User: An exposed strand glutamate, hydrogen-bonded by a nanobody's CDR2, marks this site on ribose-5-phosphate isomerase from Aerococcaceae.

Target: MKLIDVTNSHSDLVTRQLENTDSHSVRVYSVGPCTVIYTIANTHQNIIIINKTRPVRQREIDFVLGKLLPDTNVDELETIKGDNFIQFELKN

Starting nanobody: QLQLVESGGGLVQAGGSMRLSCAASGTGIILPMGWHRQAPGKQRELVARISLSTTYYDDSVKGRFTISRDNTKNTVYLQMNSLKVEDTAVYYCAADVIVSEGGEYYPQDYWGQGTQVTVSS

Folding the sequences together gives this model.
């Protein structure tokens, strides 16, 4: 699996997210069939992993968190899980 | 389609307390939820915002208002204590939601209908 930066092909999403939050960085990645939205704000970091057609797999979660939050225990994360996405948030 | 349903509001004496609730129902990936208010003749202003657990407050309400979120119910609450006449306003629940349309993801703002809070002296 590779974390491929596709932020430039999501410029409308990035622009709206930066304008509507206290965020200072928004990156979008492709990881196989998944889209990853990584937001860094003054008060937190947020990661959303999305698959359009199926639930997000644990190995995809582990890969993304290992790359973007390598020094973070999963117990430090607030988590919301939907049918086709999972969202994590780390307080700064 | 996301819907925001507000409850609470009404008349309260200065120094009193009130709790507002906002339940989000529908589909979408919900980013921060929050409360805004609009006093007569003034522009709408942010009061408080919460991500999954990280909070922000306007300086005028810090120490008096508390925002919280029940992620299992997708419901956000605003506990308002030590209310002042200047807190009188219409309070709106808002959510930023990531939607998918035509294969693209983009944020969409959703707003409740508003609930009147009136603080009398």
């Amino acid at each position: 699996m590779k974390l491929i930066d596709v932020t430039n092909s999501h410029s409308d999403l990035v622009t709206r997210q930066l304008e509507n939050t206290d965020s200072h960085s928004v990156r979008v990645y492709s990881v196989g069939p998944c889209t990853v939205i990584y937001t860094i704000a003054n008060t937190h970091q947020n990661i959303i992993i999305i698959n359009k057609t199926r639930p997000v797999r644990q190995r995809e979660i582990d890969f993304v968190l290992g790359k973007l939050l390598p020094d973070t225990n999963v117990d430090e994360l607030e988590t919301i899980k939907g049918d086709n996405f999972i969202q994590f948030e780390l307080k700064n | 389609q996301l819907q925001l349903v507000e409850s609470g509001g009404g008349l309260v004496q200065a120094g009193g307390s009130m709790r507002l609730s906002c339940a989000a129902s529908g589909t979408g990936i919900i980013l921060p939820m929050g409360w805004h208010r609009q006093a007569p003749g003034k522009q709408r202003e942010l009061v408080a915002r919460i991500s999954l657990s990280t909070t922000y407050y306007d300086d005028s309400v810090k120490g008096r208002f508390t925002i919280s979120r029940d992620n299992t119910k997708n419901t956000v609450y605003l506990q308002m204590n030590s209310l002042k006449v200047e807190d009188t306003a219409v309070y709106y629940c808002a959510a930023d939601v990531i939607v998918s349309e035509g294969g693209e993801y983009y944020p969409q703002d959703y707003w409740g209908q508003g609930t009147q809070v009136t603080v009398s002296s």

How should I read the comparisons?

Expert: Structures and outcomes alike are computed, and no binding is measured. Each candidate is compared with the parent, the best design so far, and replaces it only by ranking higher. Substituted residues belong to the binder, their contact partners to the target. Numbering is sequential along each chain.

User: What does G28N/R49Q/S53D do?

Expert: Gly28 in CDR1 has no steady partner. In CDR2, Arg49 hydrogen-bonds to Asn20's backbone, while Ser53 contacts Glu78 and Glu89. The candidate ranks lower and has no reliable pose. Aspartate beside two glutamates may be repelled.

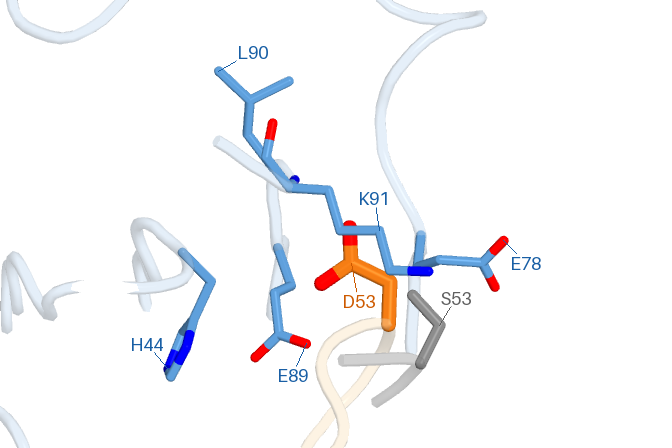
S53D near target Glu78 and Glu89, with the old side chain gray, the new orange and target residues blue. In every panel, a dashed line is a polar contact in that particular model; the text follows the consensus of the predictions, so the two can differ.

User: And I30V/R49F/Y105T?

Expert: Ile30 grazes Gln87, Arg49 bonds to Asn20, and CDR3's Tyr105 lies across Thr35, Ile50 and Lys52. This is a predicted loss, with uncertain placement. Removing the tyrosine's broad ring may contribute.

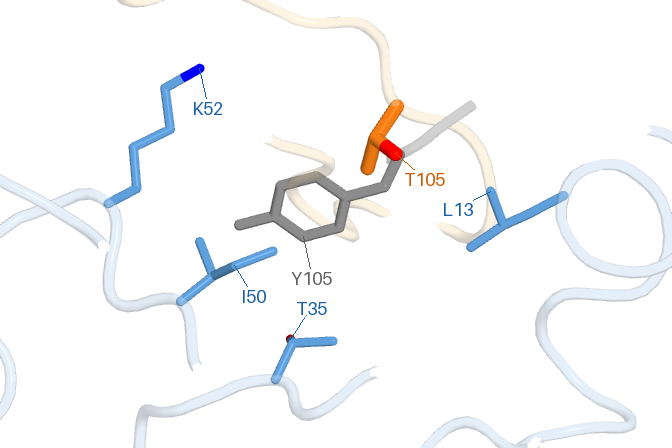
Y105T near target Thr35, Ile50 and Lys52.

User: What about Y106V?

Expert: Tyr106 in CDR3 makes no lasting contact. The ranking barely moves. Valine also finds no partner, which probably explains why.

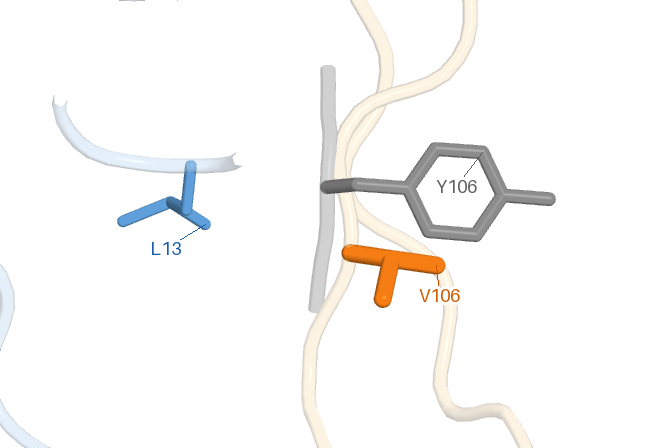
Y106V near target Leu13.

User: How does G103N fare?

Expert: Gly103 in CDR3 bonds through its backbone to Lys52. The candidate outperforms in silico and becomes the parent. Asparagine only brushes His10 and Lys52, but the backbones of binder Gly102 and Tyr105 gain bonds to Lys52 and His10 respectively, suggesting a repositioned loop.

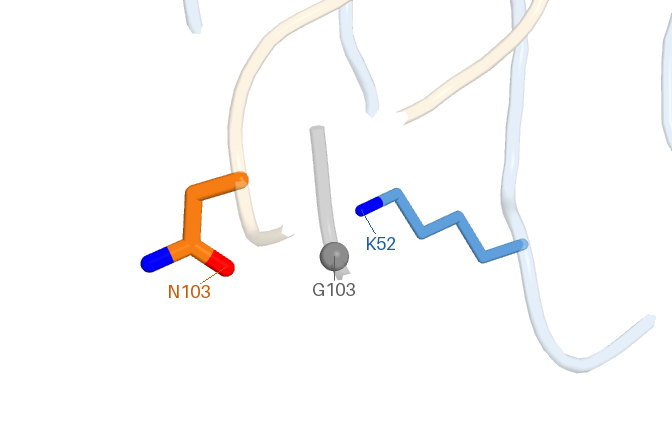
G103N near target Lys52.

User: What happens with P32Y?

Expert: Pro32 in CDR1 rests against Asn20. The result is a large predicted gain, carried forward. Tyrosine lies against Thr21 and His44 and hydrogen-bonds to Asp22 and His44, while binder Ile30 gains a backbone bond to Gln87. A ring tipped with a hydroxyl seems to suit this polar patch, outweighing contacts lost elsewhere.

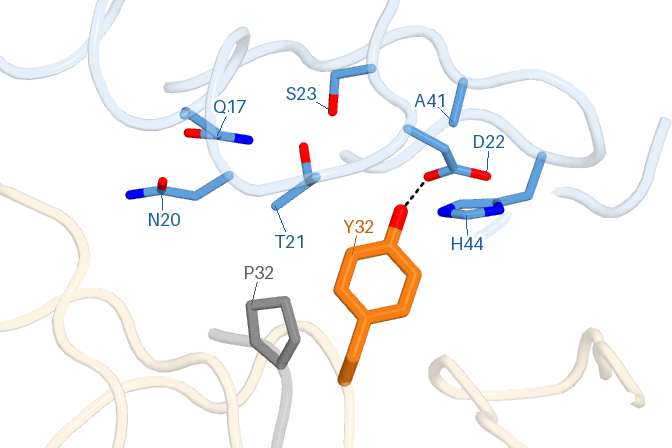
P32Y near target Thr21, Asp22 and His44.

User: And L52F/T54I/E104A?

Expert: In CDR2, Leu52 sits against Glu78, Ile80, Gln87 and Glu89, and Thr54 against Thr43 and His44; CDR3's Glu104 skims Lys52. The candidate underperforms in silico. Phe52 adds Thr79 and Ile54 adds Lys91, while Ala104 stays peripheral, so contacts don't explain the loss.

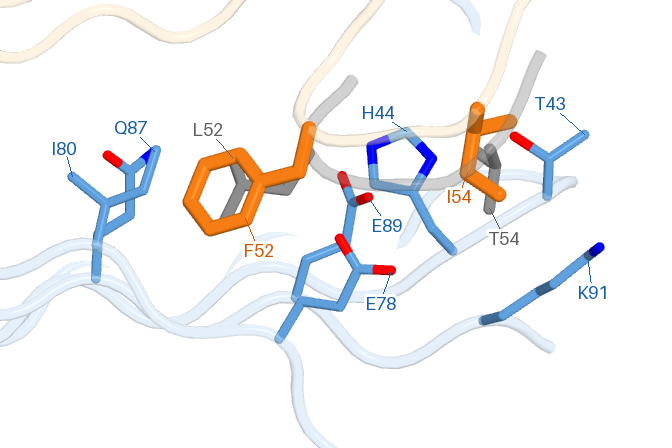
L52F/T54I near target His44, Ile80 and Glu89.

User: What does L31Y do?

Expert: Leu31 in CDR1 leans on Gln17. The substitution is predicted to destabilize the complex. Tyrosine keeps Gln17 and adds Asn46 and Ile48 but forms no hydrogen bond, perhaps leaving its hydroxyl unsatisfied in this pose.

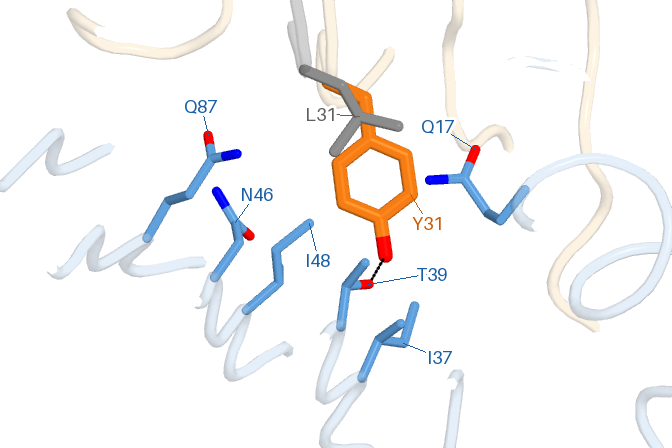
L31Y near target Gln17, Asn46 and Ile48.

User: And Y106V on this parent?

Expert: Tyr106 now grazes Leu13. The candidate ranks about level and isn't kept. Valine loses that touch, and hydrogen bonds gained and lost elsewhere may cancel.

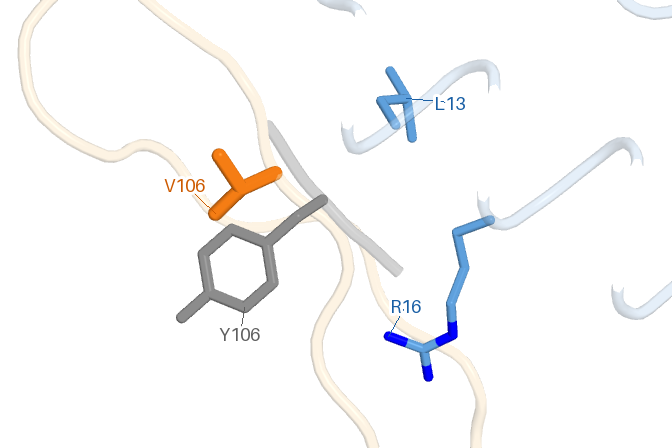
Y106V near target Leu13 and Arg16.

User: How about L31Y/E101R/P107L?

Expert: Leu31 contacts Gln17; in CDR3, Glu101 has no steady partner and Pro107 rests on Leu13 and Arg16. This ranks higher and becomes the parent. Tyr31 now meets Thr39 and Asn46 and hydrogen-bonds to His44. Leu107 lies along Arg16 and Gln17, retaining a backbone bond to Arg16, while Arg101 stays unengaged. Since L31Y alone ranks lower, any benefit from it probably depends on its companions.

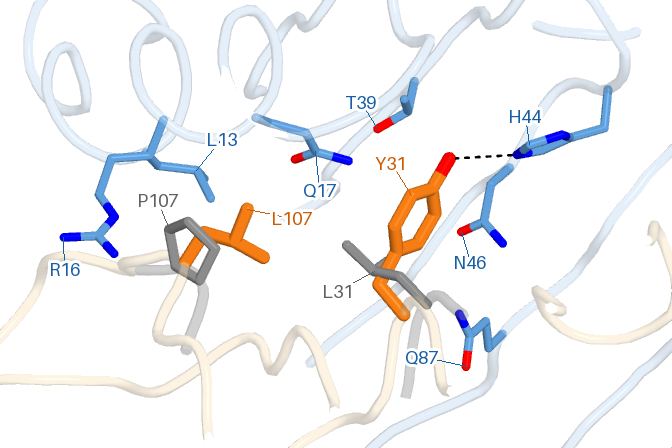
L31Y/P107L near target Arg16, Gln17 and His44.

User: What about L107D?

Expert: Leu107 covers Arg16 and Gln17. The outcome is a predicted loss. Aspartate hydrogen-bonds to Gln17 and touches Arg16, but without a salt bridge or the backbone bond, probably too little return for burying a charge.

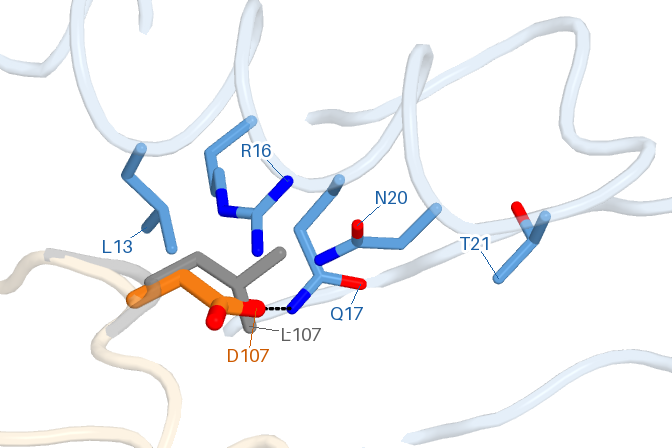
L107D near target Arg16 and Gln17.

User: And I30L/R49S/Y106F?

Expert: All make glancing contacts: Ile30 with Gln87, Arg49 with Asn20 through Asp22, Tyr106 with Leu13. The candidate ranks lower. Leu30 changes little, Ser49 loses contact, and Phe106 settles against Asp12. No single cause stands out.

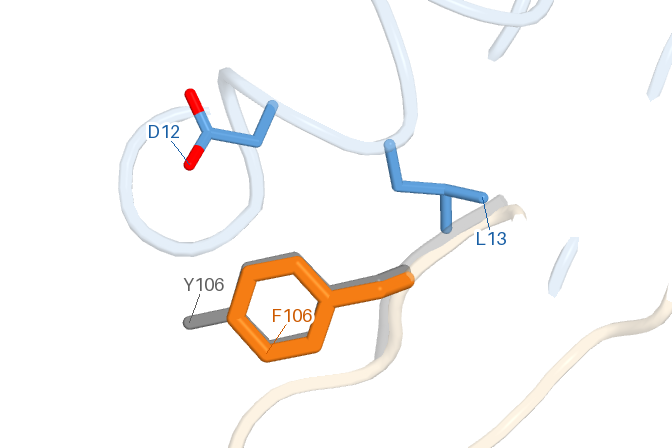
Y106F near target Asp12 and Leu13.

User: What does I30L/I98A/Y105F do?

Expert: Ile30 grazes Gln87, CDR3's Ile98 presses on Ile37, and Tyr105 spans His10, Thr35, Ile37, Ile50 and Lys52. The predicted loss is large. Leu30 still grazes Gln87, but Ala98 reaches nothing and Phe105 stops packing against His10 and Ile37. Uncovering hydrophobic Ile37 is a plausible cause, though no substitution is isolated.

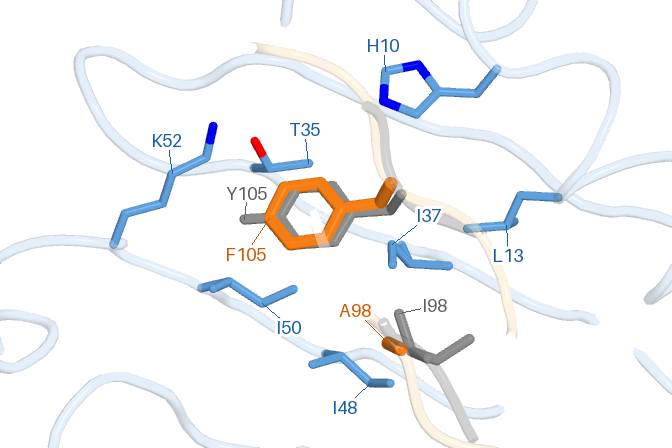
I98A/Y105F near target His10, Ile37 and Ile50.

User: How does L52N fare?

Expert: Leu52 covers Glu78 through Ile80, Gln87 and Glu89. The candidate underperforms in silico. Asparagine keeps the backbone bond to Glu89 and adds bonds to Gln87 and Glu78's backbone, but these apparently cannot replace nonpolar packing around Ile80.

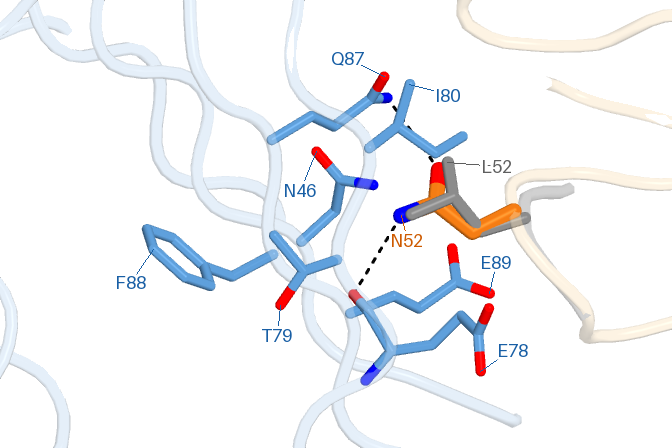
L52N near target Glu78, Ile80 and Gln87.

User: And D109S?

Expert: Asp109 in CDR3 forms a salt bridge with Arg16. The ranking is essentially unchanged. Serine makes no steady contact, so the bridge seems to add little, as is common when water competes for surface charges.

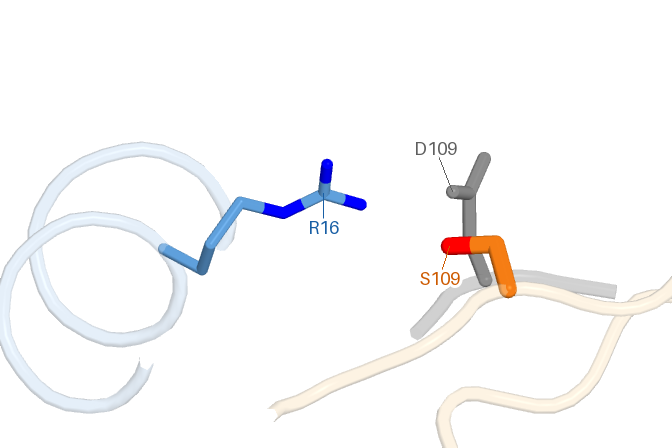
D109S near target Arg16.

User: What about Y31F/S53G/L107P?

Expert: Tyr31 bonds to His44, Ser53 contacts Glu78 and Glu89, and Leu107 meets Arg16 and Gln17. The combination is predicted to destabilize the complex. Phe31 packs more widely but loses the His44 bond, Gly53 trades Glu78 for a backbone bond to Lys91, and Pro107 lacks the Arg16 bond. Any of these losses could matter.

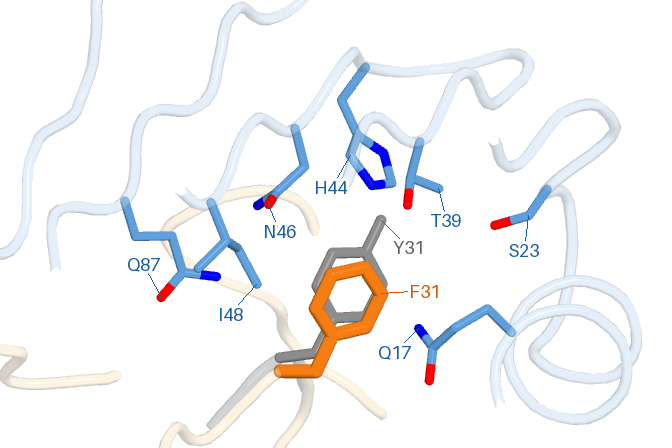
Y31F near target Thr39, His44 and Asn46.

User: And S51E/I98S/D109Q?

Expert: Ser51 in CDR2 hydrogen-bonds to Glu89, Ile98 contacts Ile37, and Asp109 pairs with Arg16. This ranks far lower. Glu51 bonds to His44 but brings negative charge beside Glu89, Ser98 leaves Ile37, and the salt bridge disappears. Since D109S is tolerated, repulsion and lost packing are the likelier causes.

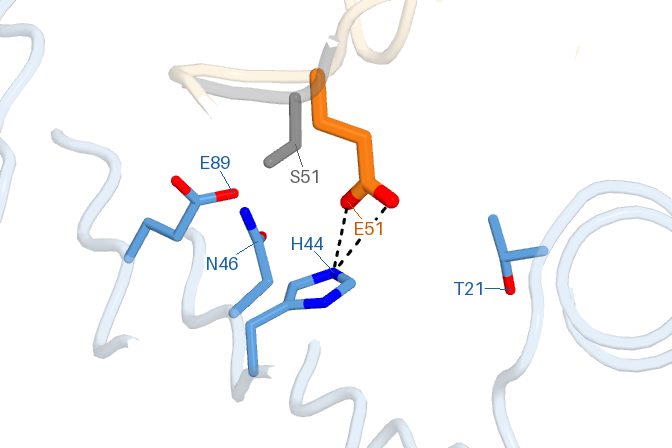
S51E near target His44 and Glu89.

User: What does Y106V do on the current parent?

Expert: Tyr106 again just brushes Leu13. Here there is a predicted gain, and the candidate becomes the parent. Valine only skims Asp12 and Leu13, while binder Ile30 and Thr54 gain bonds to Gln87 and Thr43 respectively. Given its earlier neutral results, the effect looks indirect and dependent on background.

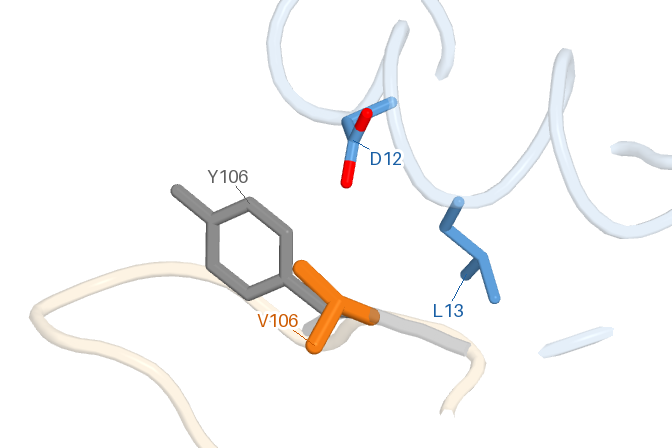
Y106V near target Asp12 and Leu13.

User: And L107D now?

Expert: Leu107 still lies along Arg16 and Gln17. The candidate underperforms in silico. Aspartate again exchanges the Arg16 backbone bond for a bond to Gln17, and binder Tyr31 loses its His44 bond, suggesting that leucine better supports the surrounding interface.

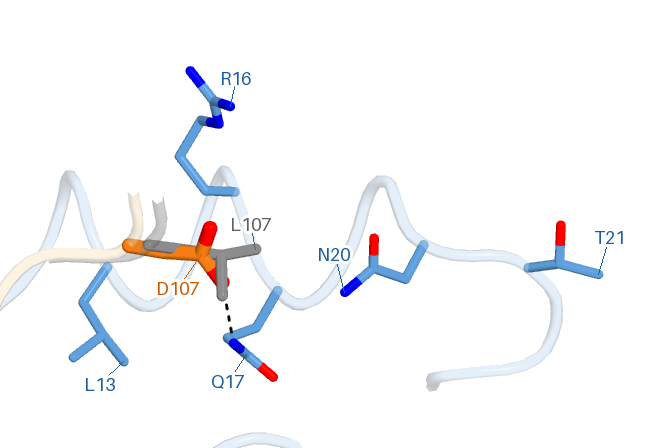
L107D near target Arg16 and Gln17.

User: How about D96N?

Expert: Asp96 in CDR3 lightly touches Asn20 and Thr21. The ranking holds steady, so the parent stays. Asparagine makes the same faint contacts, implying that the charge matters little.

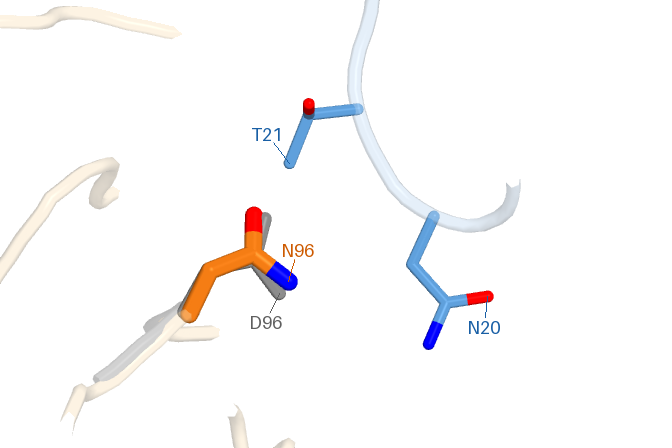
D96N near target Asn20 and Thr21.

User: Which design ranks highest overall?

Expert: The one carrying L31Y/P32Y/E101R/G103N/Y106V/P107L, which ranks far above the start and has a confidently predicted interface.

Its sequence: QLQLVESGGGLVQAGGSMRLSCAASGTGIIYYMGWHRQAPGKQRELVARISLSTTYYDDSVKGRFTISRDNTKNTVYLQMNSLKVEDTAVYYCAADVIVSRGNEYVLQDYWGQGTQVTVSS

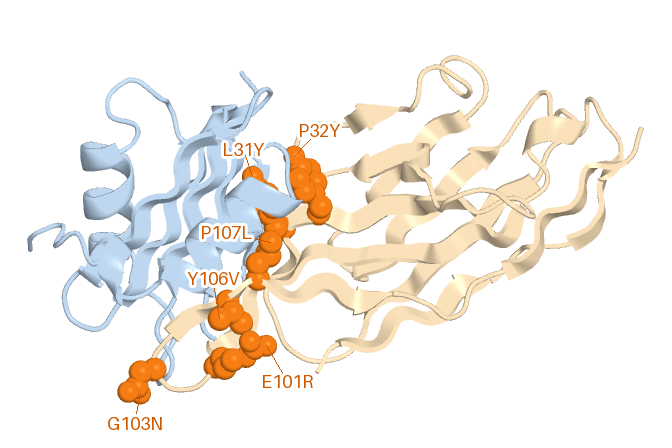
The final complex, with the target pale blue, the binder pale orange and side chains that differ from the start as orange spheres.

User: What does this target want from a binder?

Expert: The predictions favor a CDR2 that hydrogen-bonds to target Glu89 through its backbone and small polar residues, Ser51 and Ser53, with Leu52 covering target Ile80. In CDR1, Tyr32 has the clearest support, reaching target Asp22 and His44, whereas Tyr31 is favored only in combination. Binder Ile29, Ile98 and Tyr105 supply bulky side chains for the hydrophobic strand surface, and Leu107 suits the helix at target Arg16 and Gln17.

They disfavor asparagine at binder position 52 and aspartate at 107 and, less certainly because substitutions come together, acids near target Glu89 and smaller residues at binder positions 98 and 105. The salt bridge to target Arg16 appears dispensable, and extra hydrogen bonds are not favored at the expense of nonpolar packing.